Nanobody recognition of a pyridoxamine 5'-phosphate oxidase domain protein

A surface that mixes aromatic rings and aliphatic side chains with amides and carboxylates poses a double problem: a binder must cover the nonpolar groups while replacing the hydrogen bonds that buried polar groups lose with water. Here the surface belongs to a putative pyridoxamine 5'-phosphate oxidase domain-containing protein from the Terrabacteria group, and the binder is a 121-residue nanobody. All structures and binding outcomes are computed, not measured.

Target sequence: MLEKSTTLTKGLLEIMPDPQPVTIVSVEGNPAHVVNTWSDSVQVIDDQTFLIPAAGMRSIEADVQKKSSPLTIAFGSKKFAGTDGMGRGYHVHATGEFLASGEYFDQMKANFPWLREVLVVHVTDVEQKI

Starting nanobody: QWQLVESGGGLVQAGGSLRLSCTASGFTFSKYNTGWYRQTAGNEREWVALILRGGSAHYADSVKGRFTISRDNAKNTVYLQMNSLKPEDTAVYYCTANVQVRGTLKTLIYWGQGTPVTVSS

Folding the sequences together gives this model.
């Protein structure tokens, strides 16, 4: 049975430390704005919140800041079994905010010193896709 | 006991190259973000380069294009190849293992003893 939740699921939390590409999509652009990061840079705060160090992401930042655009974030790893063999994947639907200062920024800057800002992801729902 | 031992520092003329090495014992480097910081007299340590446990490398703007960080997991060793050295690269270079405290955003940095690098003009 594919997981569906309003919070981060055990299955998603299990794959996040695996260093795989993470894709972040906003539909405000034409074509849609798409940025990438690494799953092992994601820092979980609680069951509905995680942080991403942002070096670039200026298109997504503009969409979030100016239009309050929702985000879709894709996670996956071939190292974990899904519902049909090896390979597990999720879509996370969320809102976000970018921080250039404050406690989250300072703490994240210590571990990711290249970051420009912190993307705070507020999870709306999690859907397992495979 | 966790130990980080740097080597490879020394005196070099501007424009020259050095390769720093850092070997870990008591733990496996590849489980952590590892990297290099440097310190000049009278200043706080500054970040230079970091290689994430997943293998991606990141650099301070002041060294991009001149320095390359790499890791040899079989030797439990991280390297910093420093090319096109400038007098402002003169510093004591420290190898680190950066450990995020479980359940928090706090990072503990484990430091080596440092290896001095002097770049003469």
């Amino acid at each position: 049975m594919l997981e569906k939740s309003t919070t981060l699921t055990k299955g998603l939390l299990e794959i996040m430390p695996d260093p795989q590409p993470v894709t972040i999509v906003s539909v405000e652009g034409n074509p849609a704005h798409v940025v990438n990061t690494w799953s092992d840079s994601v820092q979980v705060i609680d069951d509905q919140t995680f942080l991403i160090p942002a070096a670039g992401m200026r298109s997504i930042e503009a969409d979030v800041q100016k239009k309050s655009s929702p985000l879709t974030i894709a996670f996956g790893s071939k190292k974990f079994a899904g519902t049909d063999g090896m390979g597990r994947g999720y879509h996370v639907h969320a809102t976000g905010e970018f921080l250039a200062s404050g406690e989250y920024f300072d703490q994240m800057k210590a571990n990711f010193p290249w970051l420009r800002e912190v993307l705070v992801v507020h999870v709306t729902d999690v859907e397992q896709k495979i | 006991q966790w130990q980080l031992v740097e080597s490879g520092g020394g005196l070099v003329q501007a424009g020259g190259s050095l390769r720093l090495s850092c070997t870990a014992s008591g733990f496996t480097f590849s489980k952590y973000n590892t990297g290099w910081y440097r310190q000049t007299a009278g200043n706080e340590r500054e970040w230079v380069a970091l290689i994430l446990r997943g293998g991606s490398a990141h650099y301070a703007d002041s060294v991009k294009g001149r320095f390359t960080i790499s890791r040899d997991n079989a030797k439990n060793t991280v390297y910093l190849q420093m090319n096109s050295l400038k007098p402002e690269d003169t510093a004591v270079y420290y190898c680190t293992a950066n450990v995020q405290v479980r359940g928090t955003l706090k990072t503990l940095i484990y430091w080596g003893q440092g290896t001095p690098v002097t770049v003469s003009s």

Numbering runs sequentially along each chain, without an antibody scheme. Target residues are marked as such, and all others belong to the binder. Each variant is built from the working design, the best so far.

Variant 1. Val101→Ile and Leu105→Ile alter CDR3. Val101 has no steady partner, while Leu105 rests against target Gln43, Ile45, Leu51, Tyr104 and Gln107. The variant's predicted hold on the target is much firmer, and both edits are kept. The Ile101 backbone hydrogen-bonds to target Gln43, and Ile105 meets target Ile45, Glu103 and Tyr104. The loop may sit better, though neither edit can be credited alone.

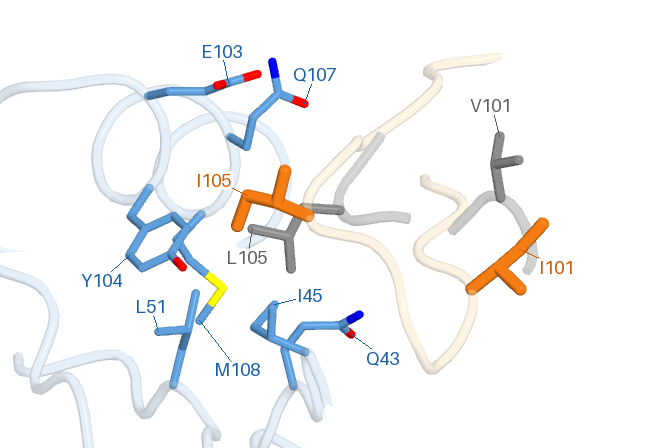
Leu105→Ile and Val101→Ile, with old side chains gray, new ones orange, and target residues, including Gln43, Ile45 and Tyr104, blue. The close-ups each come from a single predicted structure, whose polar contacts are dashed; only those that persist from model to model count as bonds in the text.

Variant 2. Leu50→Gln replaces a CDR2 side chain lying against target Trp114. The edit strengthens predicted binding and joins the working design. Gln50 hydrogen-bonds to target Trp114 and the backbone of target Asn111. Its amide probably satisfies polar groups that leucine can only cover.

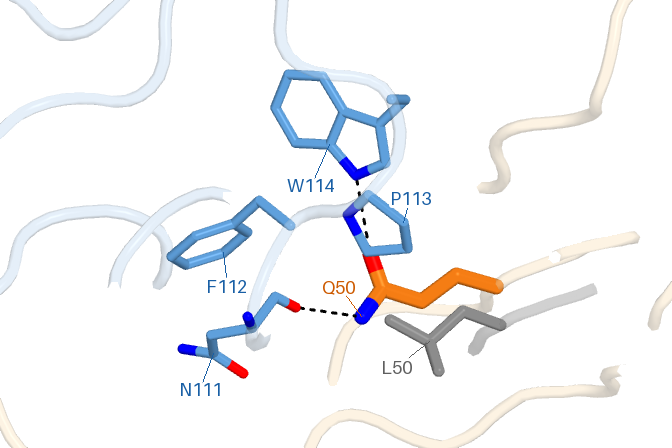
Leu50→Gln beside target Asn111, Phe112, Pro113 and Trp114.

Variant 3. Thr107→Pro changes a CDR3 residue that touches target Asn111 and bonds through its backbone to target Gln107. The variant is modelled as neither stronger nor weaker, so threonine stays. Proline, which lacks a backbone NH, lies against target Gln107 and Ala110. The new packing may offset the lost hydrogen bond.

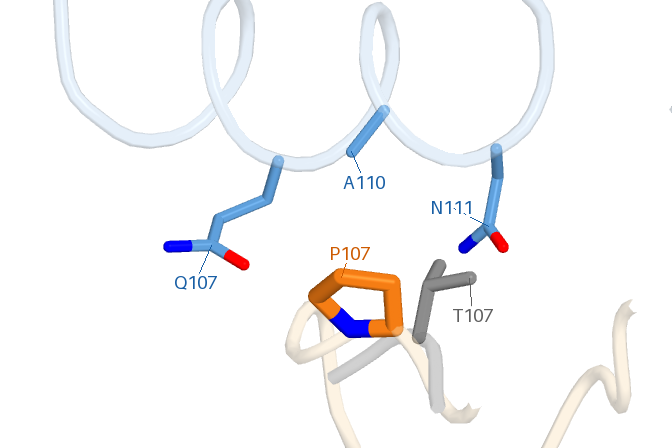
Thr107→Pro with target Gln107, Ala110 and Asn111.

Variant 4. Gln50→Leu, Arg53→Lys and Ser56→Glu all fall in CDR2. Gln50 bonds to target Asn111 and Trp114, Arg53 contacts target Pro17 and Asp40, and Ser56 grazes target Trp38. The edits are predicted to make a poorer binder and are dropped. Glu56 gains a hydrogen bond to target Trp38, but Leu50 and Lys53 offer only packing. Their lost hydrogen bonds plausibly outweigh the gain.

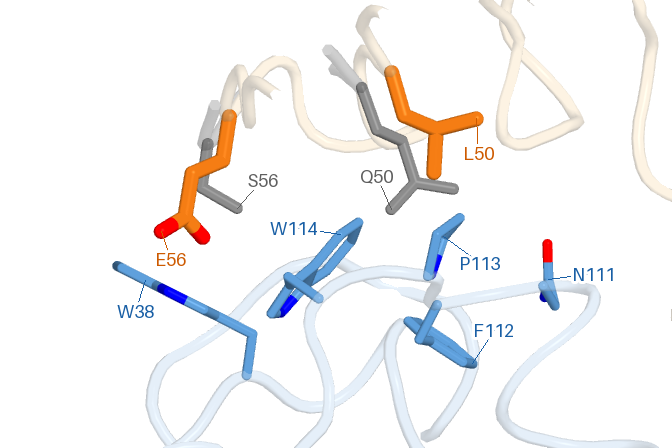
Gln50→Leu and Ser56→Glu near target Trp38, Asn111 and Trp114.

Variant 5. Gly103→Leu and Lys106→Glu alter CDR3, where Gly103 bonds backbone to backbone with target Val44 and Lys106 brushes target Gln107. The pair greatly weakens computed binding. Glu106 stays peripheral, Leu103 finds no lasting partner, and Ile101 and Arg102 lose hydrogen bonds to the target. Glycine may allow a backbone shape that leucine resists.

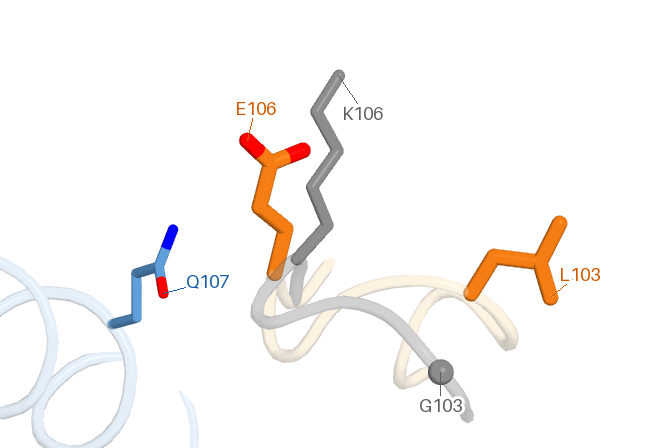
Gly103→Leu and Lys106→Glu with target Gln107, the old binder superimposed on the new pose.

Variant 6. Arg53→Ala, His58→Phe and Lys106→Val come together. Arg53 bonds to the backbone of target Pro17, His58 in CDR2 leans on target Trp114, and Lys106 skims target Gln107. The modelled complex appears less stable than that of the working design. Phe58 and Val106 preserve the old contacts, whereas Ala53 reaches nothing consistently, making the lost arginine the likeliest cause.

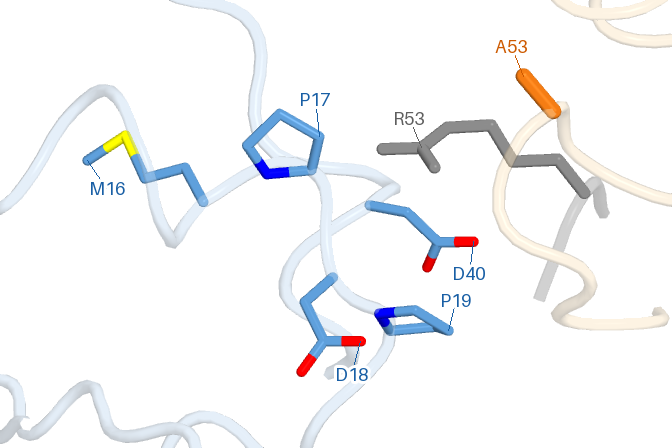
Arg53→Ala beside target Pro17, Pro19 and Asp40.

Variant 7. Gln50→Leu and His58→Phe change two neighbors of target Trp114, while Gln100→Trp replaces a CDR3 amide bonded to target Gln43 and Asn111. The predicted hold is much looser. Trp100 spreads over target Gln43, Ile45, Leu51, Gln107 and Met108, and Leu50 and Phe58 still touch target Trp114. The added nonpolar contact apparently cannot repay the hydrogen bonds of both glutamines.

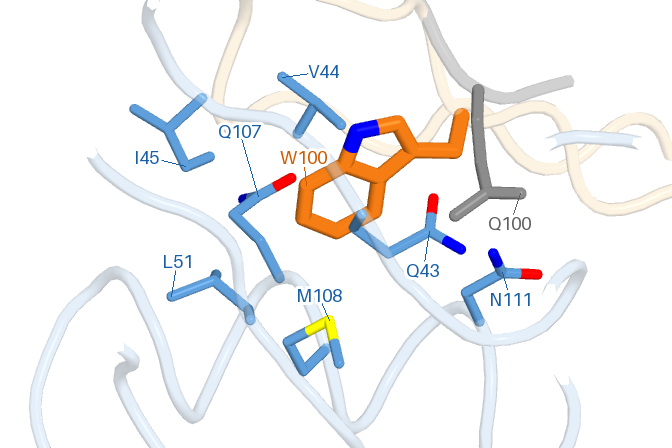
Gln100→Trp among target Gln43, Ile45, Leu51, Met108 and Asn111.

Variant 8. Lys31→Ser, Gly54→Pro and Thr107→Pro span all three CDRs. Lys31 has no regular contact, while the backbones of Gly54 and Thr107 bond to target Asp40 and Gln107, respectively. The edits strengthen predicted binding, and all enter the working design. Ser31 stays free, Pro54 fits against target Pro19 and Trp38, Pro107 meets target Ala110 and Asn111, and Arg53 gains a salt bridge to target Asp40. Since Thr107→Pro alone is neutral, packing and stiffening by Pro54 are a plausible explanation, though that edit is not isolated.

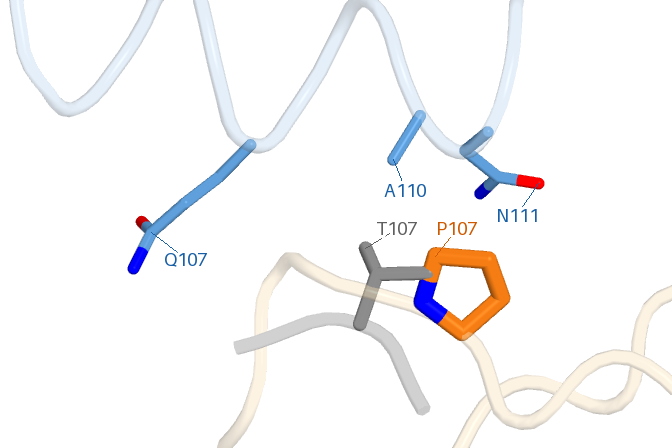
Thr107→Pro alongside target Gln107, Ala110 and Asn111.

Variant 9. Arg53→Trp and Ile105→Leu replace the salt-bridge partner of target Asp40 and the residue now covering target Ile45, Leu51, Tyr104, Gln107 and Met108. The variant is expected to be much the weaker binder. It cannot be placed reliably on the target, so contacts offer no explanation.

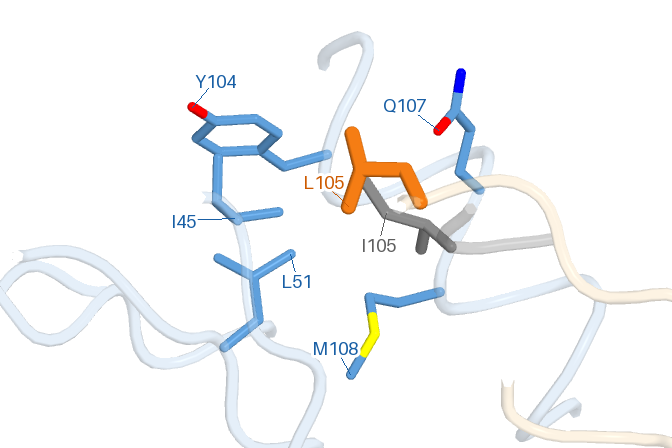
Ile105→Leu with target Ile45, Leu51, Tyr104, Gln107 and Met108.

Variant 10. Asn33→Tyr in CDR1 accompanies Ser56→Tyr and Lys106→Glu. Asn33 grazes target Phe112, Ser56 now bonds to target Trp38, and Lys106 rests on target Ala110. The prediction is a far poorer binder. Tyr33 hydrogen-bonds to target Asp40 and Ser41, but Tyr56 only touches target Trp38, Glu106 leaves target Ala110, and Pro54 loses its packing. The larger rings may displace CDR2.

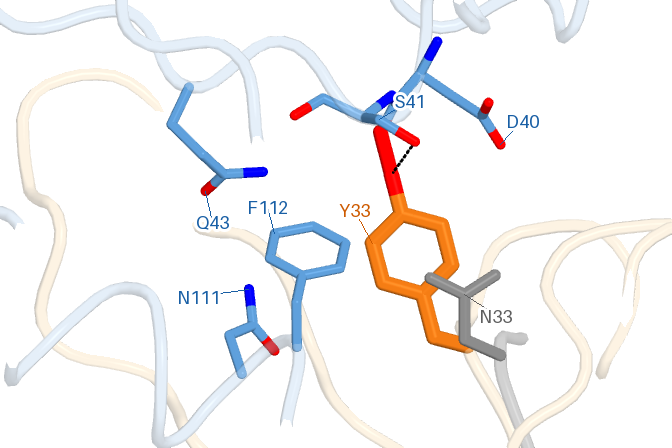
Asn33→Tyr near target Asp40, Ser41 and Phe112.

Variant 11. His58→Met and Gln100→Tyr change a contact with target Trp114 and the amide linking target Gln43 and Asn111. The pair weakens modelled binding. Met58 keeps its partner, while Tyr100 lies against target Gln43 without either hydrogen bond, which suggests that the amide suits this polar spot better than a ring.

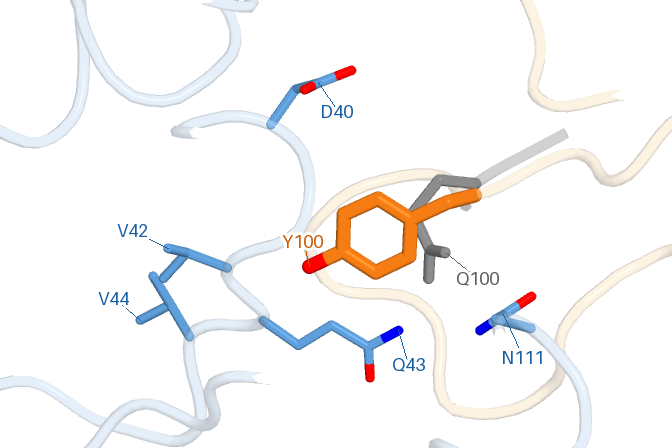
Gln100→Tyr beside target Gln43 and Asn111.

Variant 12. Arg53→Asn, Pro54→Leu and Pro107→Ile replace residues that engage target Asp40, Trp38 and Ala110, respectively, among others. The computed complex appears far less stable. Ile107 retains proline's contacts, but Asn53 scarcely reaches target Asp40, and Leu54 lies on target Pro19 and Asp40, away from target Trp38. Losing both the salt bridge and the ring packing probably accounts for much of the decline.

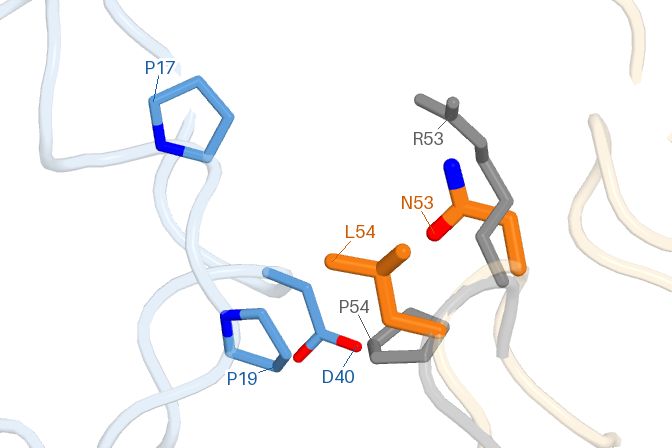
Pro54→Leu and Arg53→Asn with target Pro17, Pro19 and Asp40, the old binder superimposed on the new pose.

Variant 13. Gln50→Leu, Ser56→Pro and Ala57→Thr alter CDR2. Gln50 bonds to target Asn111 and Trp114, Ser56 bonds to target Trp38, and Ala57 has no stable contact. The predicted hold is far looser than the working design's. No dependable bound arrangement emerges, so blaming the removed hydrogen-bonding groups remains conjecture.

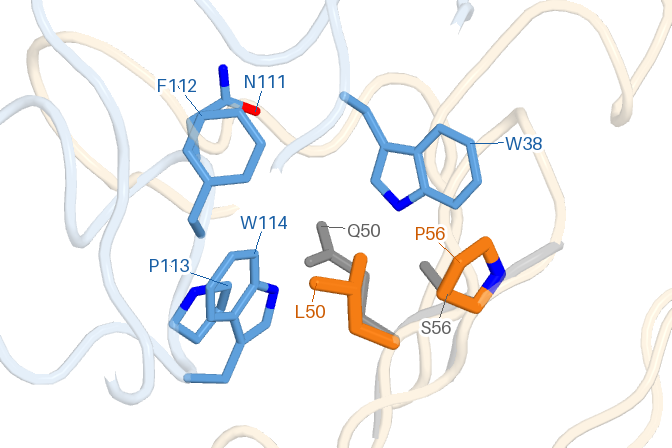
Gln50→Leu and Ser56→Pro near target Trp38, Asn111 and Trp114, the variant superimposed on the earlier design's pose.

Variant 14. Pro54→Trp and Pro107→Ile exchange one proline lying on target Pro19 and Trp38 and another on target Ala110 and Asn111. The edits sharply weaken predicted binding. Ile107 keeps the same partners. Trp54 bonds to target Asp40 but leaves target Trp38, which also loses its bond to Ser56. The bulky indole may unsettle the loop.

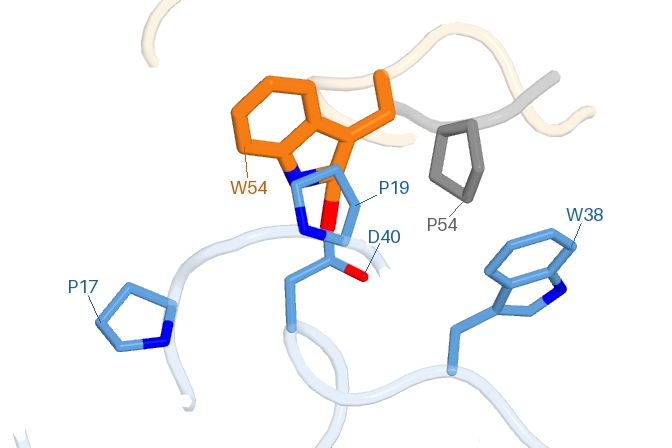
Pro54→Trp among target Pro17, Pro19, Trp38 and Asp40.

Variant 15. Leu52→Thr changes a CDR2 residue that only skims target Trp38, Ser41 and Trp114. The variant is computed to be a much weaker binder. Thr52 still brushes target Trp114, and Gln100 loses its bond to target Gln43. These small changes hardly explain so large an effect, though leucine may support the loop's shape.

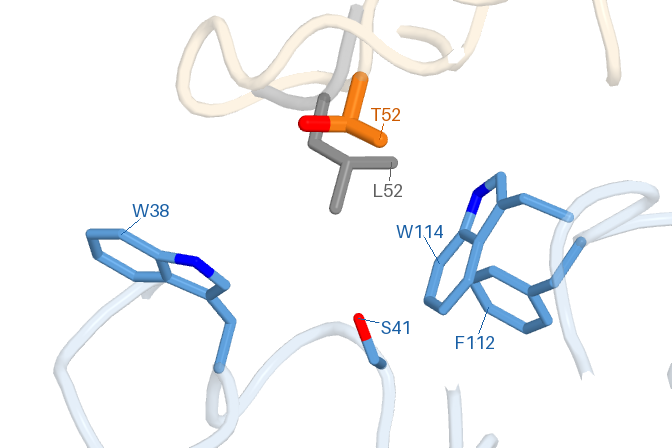
Leu52→Thr with target Trp38, Ser41, Phe112 and Trp114.

Variant 16. Pro54→Tyr and Ile105→His replace the residues covering target Pro19 and Trp38 and the patch around target Ile45 and Leu51. They are predicted to leave a far poorer binder. Tyr54 keeps both partners and bonds to target Trp38 as Ser56 lets go, but His105 merely grazes target Gln107. Polar imidazole is probably ill suited to that largely hydrophobic patch.

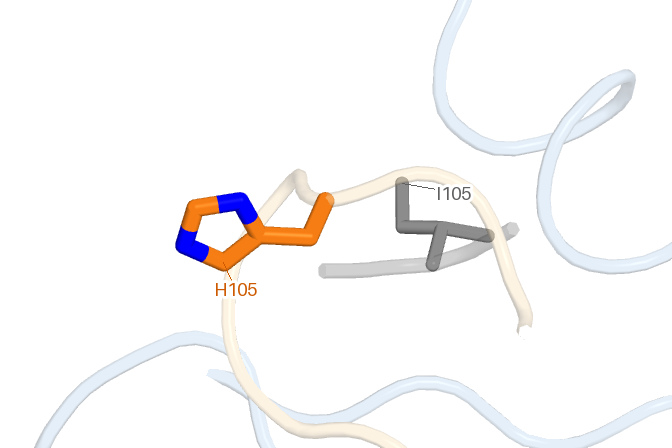
Ile105→His, the old binder superimposed on the new pose, with no target residue near enough to draw.

Variant 17. Pro54→Gly and His58→Tyr change residues lying against target Trp38 and Trp114, respectively, and Asn98→Leu replaces a CDR3 amide bonded to the backbone and side chain of target Asn111. Together they weaken expected binding. Tyr58 adds a bond to target Trp38, but Gly54 hardly reaches target Pro19 and Leu98 offers target Asn111 only packing. Either loss could be responsible.

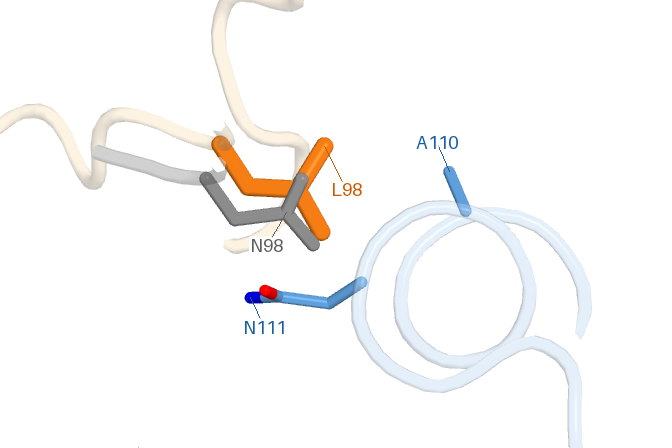
Asn98→Leu beside target Ala110 and Asn111.

Variant 18. Pro54→Asn and Ser56→Asp alter two partners of target Trp38, and Pro107→Leu alters a partner of target Ala110 and Asn111. The modelled complex appears much less stable. Those contacts survive, although Asn54 misses target Pro19 and Lys106 leaves target Ala110. Contacts explain little here, and greater loop flexibility or the cost of desolvating aspartate may contribute.

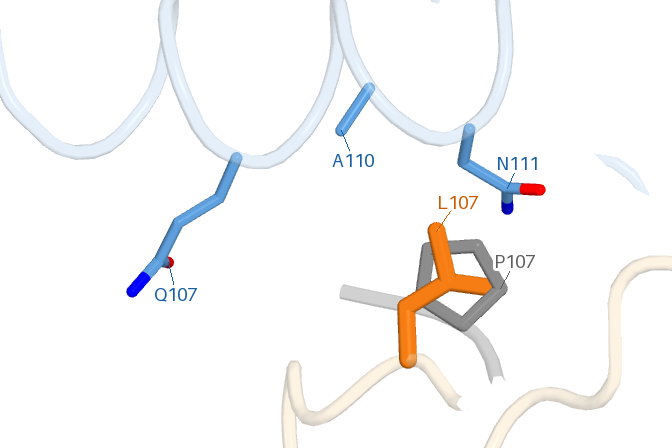
Pro107→Leu with target Gln107, Ala110 and Asn111.

The best design overall is variant 8, which carries Lys31→Ser, Leu50→Gln, Gly54→Pro, Val101→Ile, Leu105→Ile and Thr107→Pro. It is predicted to bind far better than the starting nanobody, and its interface is modelled with confidence.

Final nanobody: QWQLVESGGGLVQAGGSLRLSCTASGFTFSSYNTGWYRQTAGNEREWVAQILRPGSAHYADSVKGRFTISRDNAKNTVYLQMNSLKPEDTAVYYCTANVQIRGTIKPLIYWGQGTPVTVSS

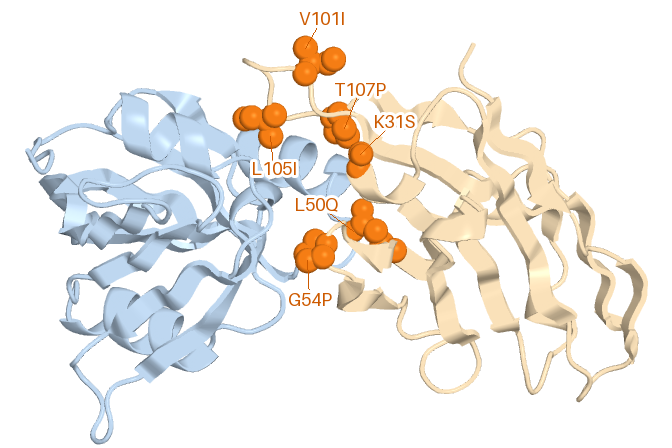
The whole final complex, with the target pale blue, the binder pale orange, and side chains that differ from the start as orange spheres.

The predictions favor a binder that meets this target's polar groups with amides: Gln50 for target Asn111 and Trp114, Asn98 for target Asn111, and Gln100 for target Gln43 and Asn111. Around these, they favor Ile105 on the hydrophobic patch at target Ile45 and Leu51, with framework Trp47 and CDR2 His58 against target Trp114. Elsewhere in CDR2 they prefer leucine at 52, arginine at 53 for target Asp40, a compact proline at 54, and a small hydroxyl at 56 for target Trp38. Gly103 appears worth keeping, while position 107 accepts threonine or proline.

They disfavor trading the amides for hydrophobic side chains, shortening Arg53, placing large rings at 33, 53, 54 or 56, and making 52 or 105 polar. Only the preferences at 50, 52 and 107 rest on single edits, and the rest are inferred from combined edits and modelled contacts.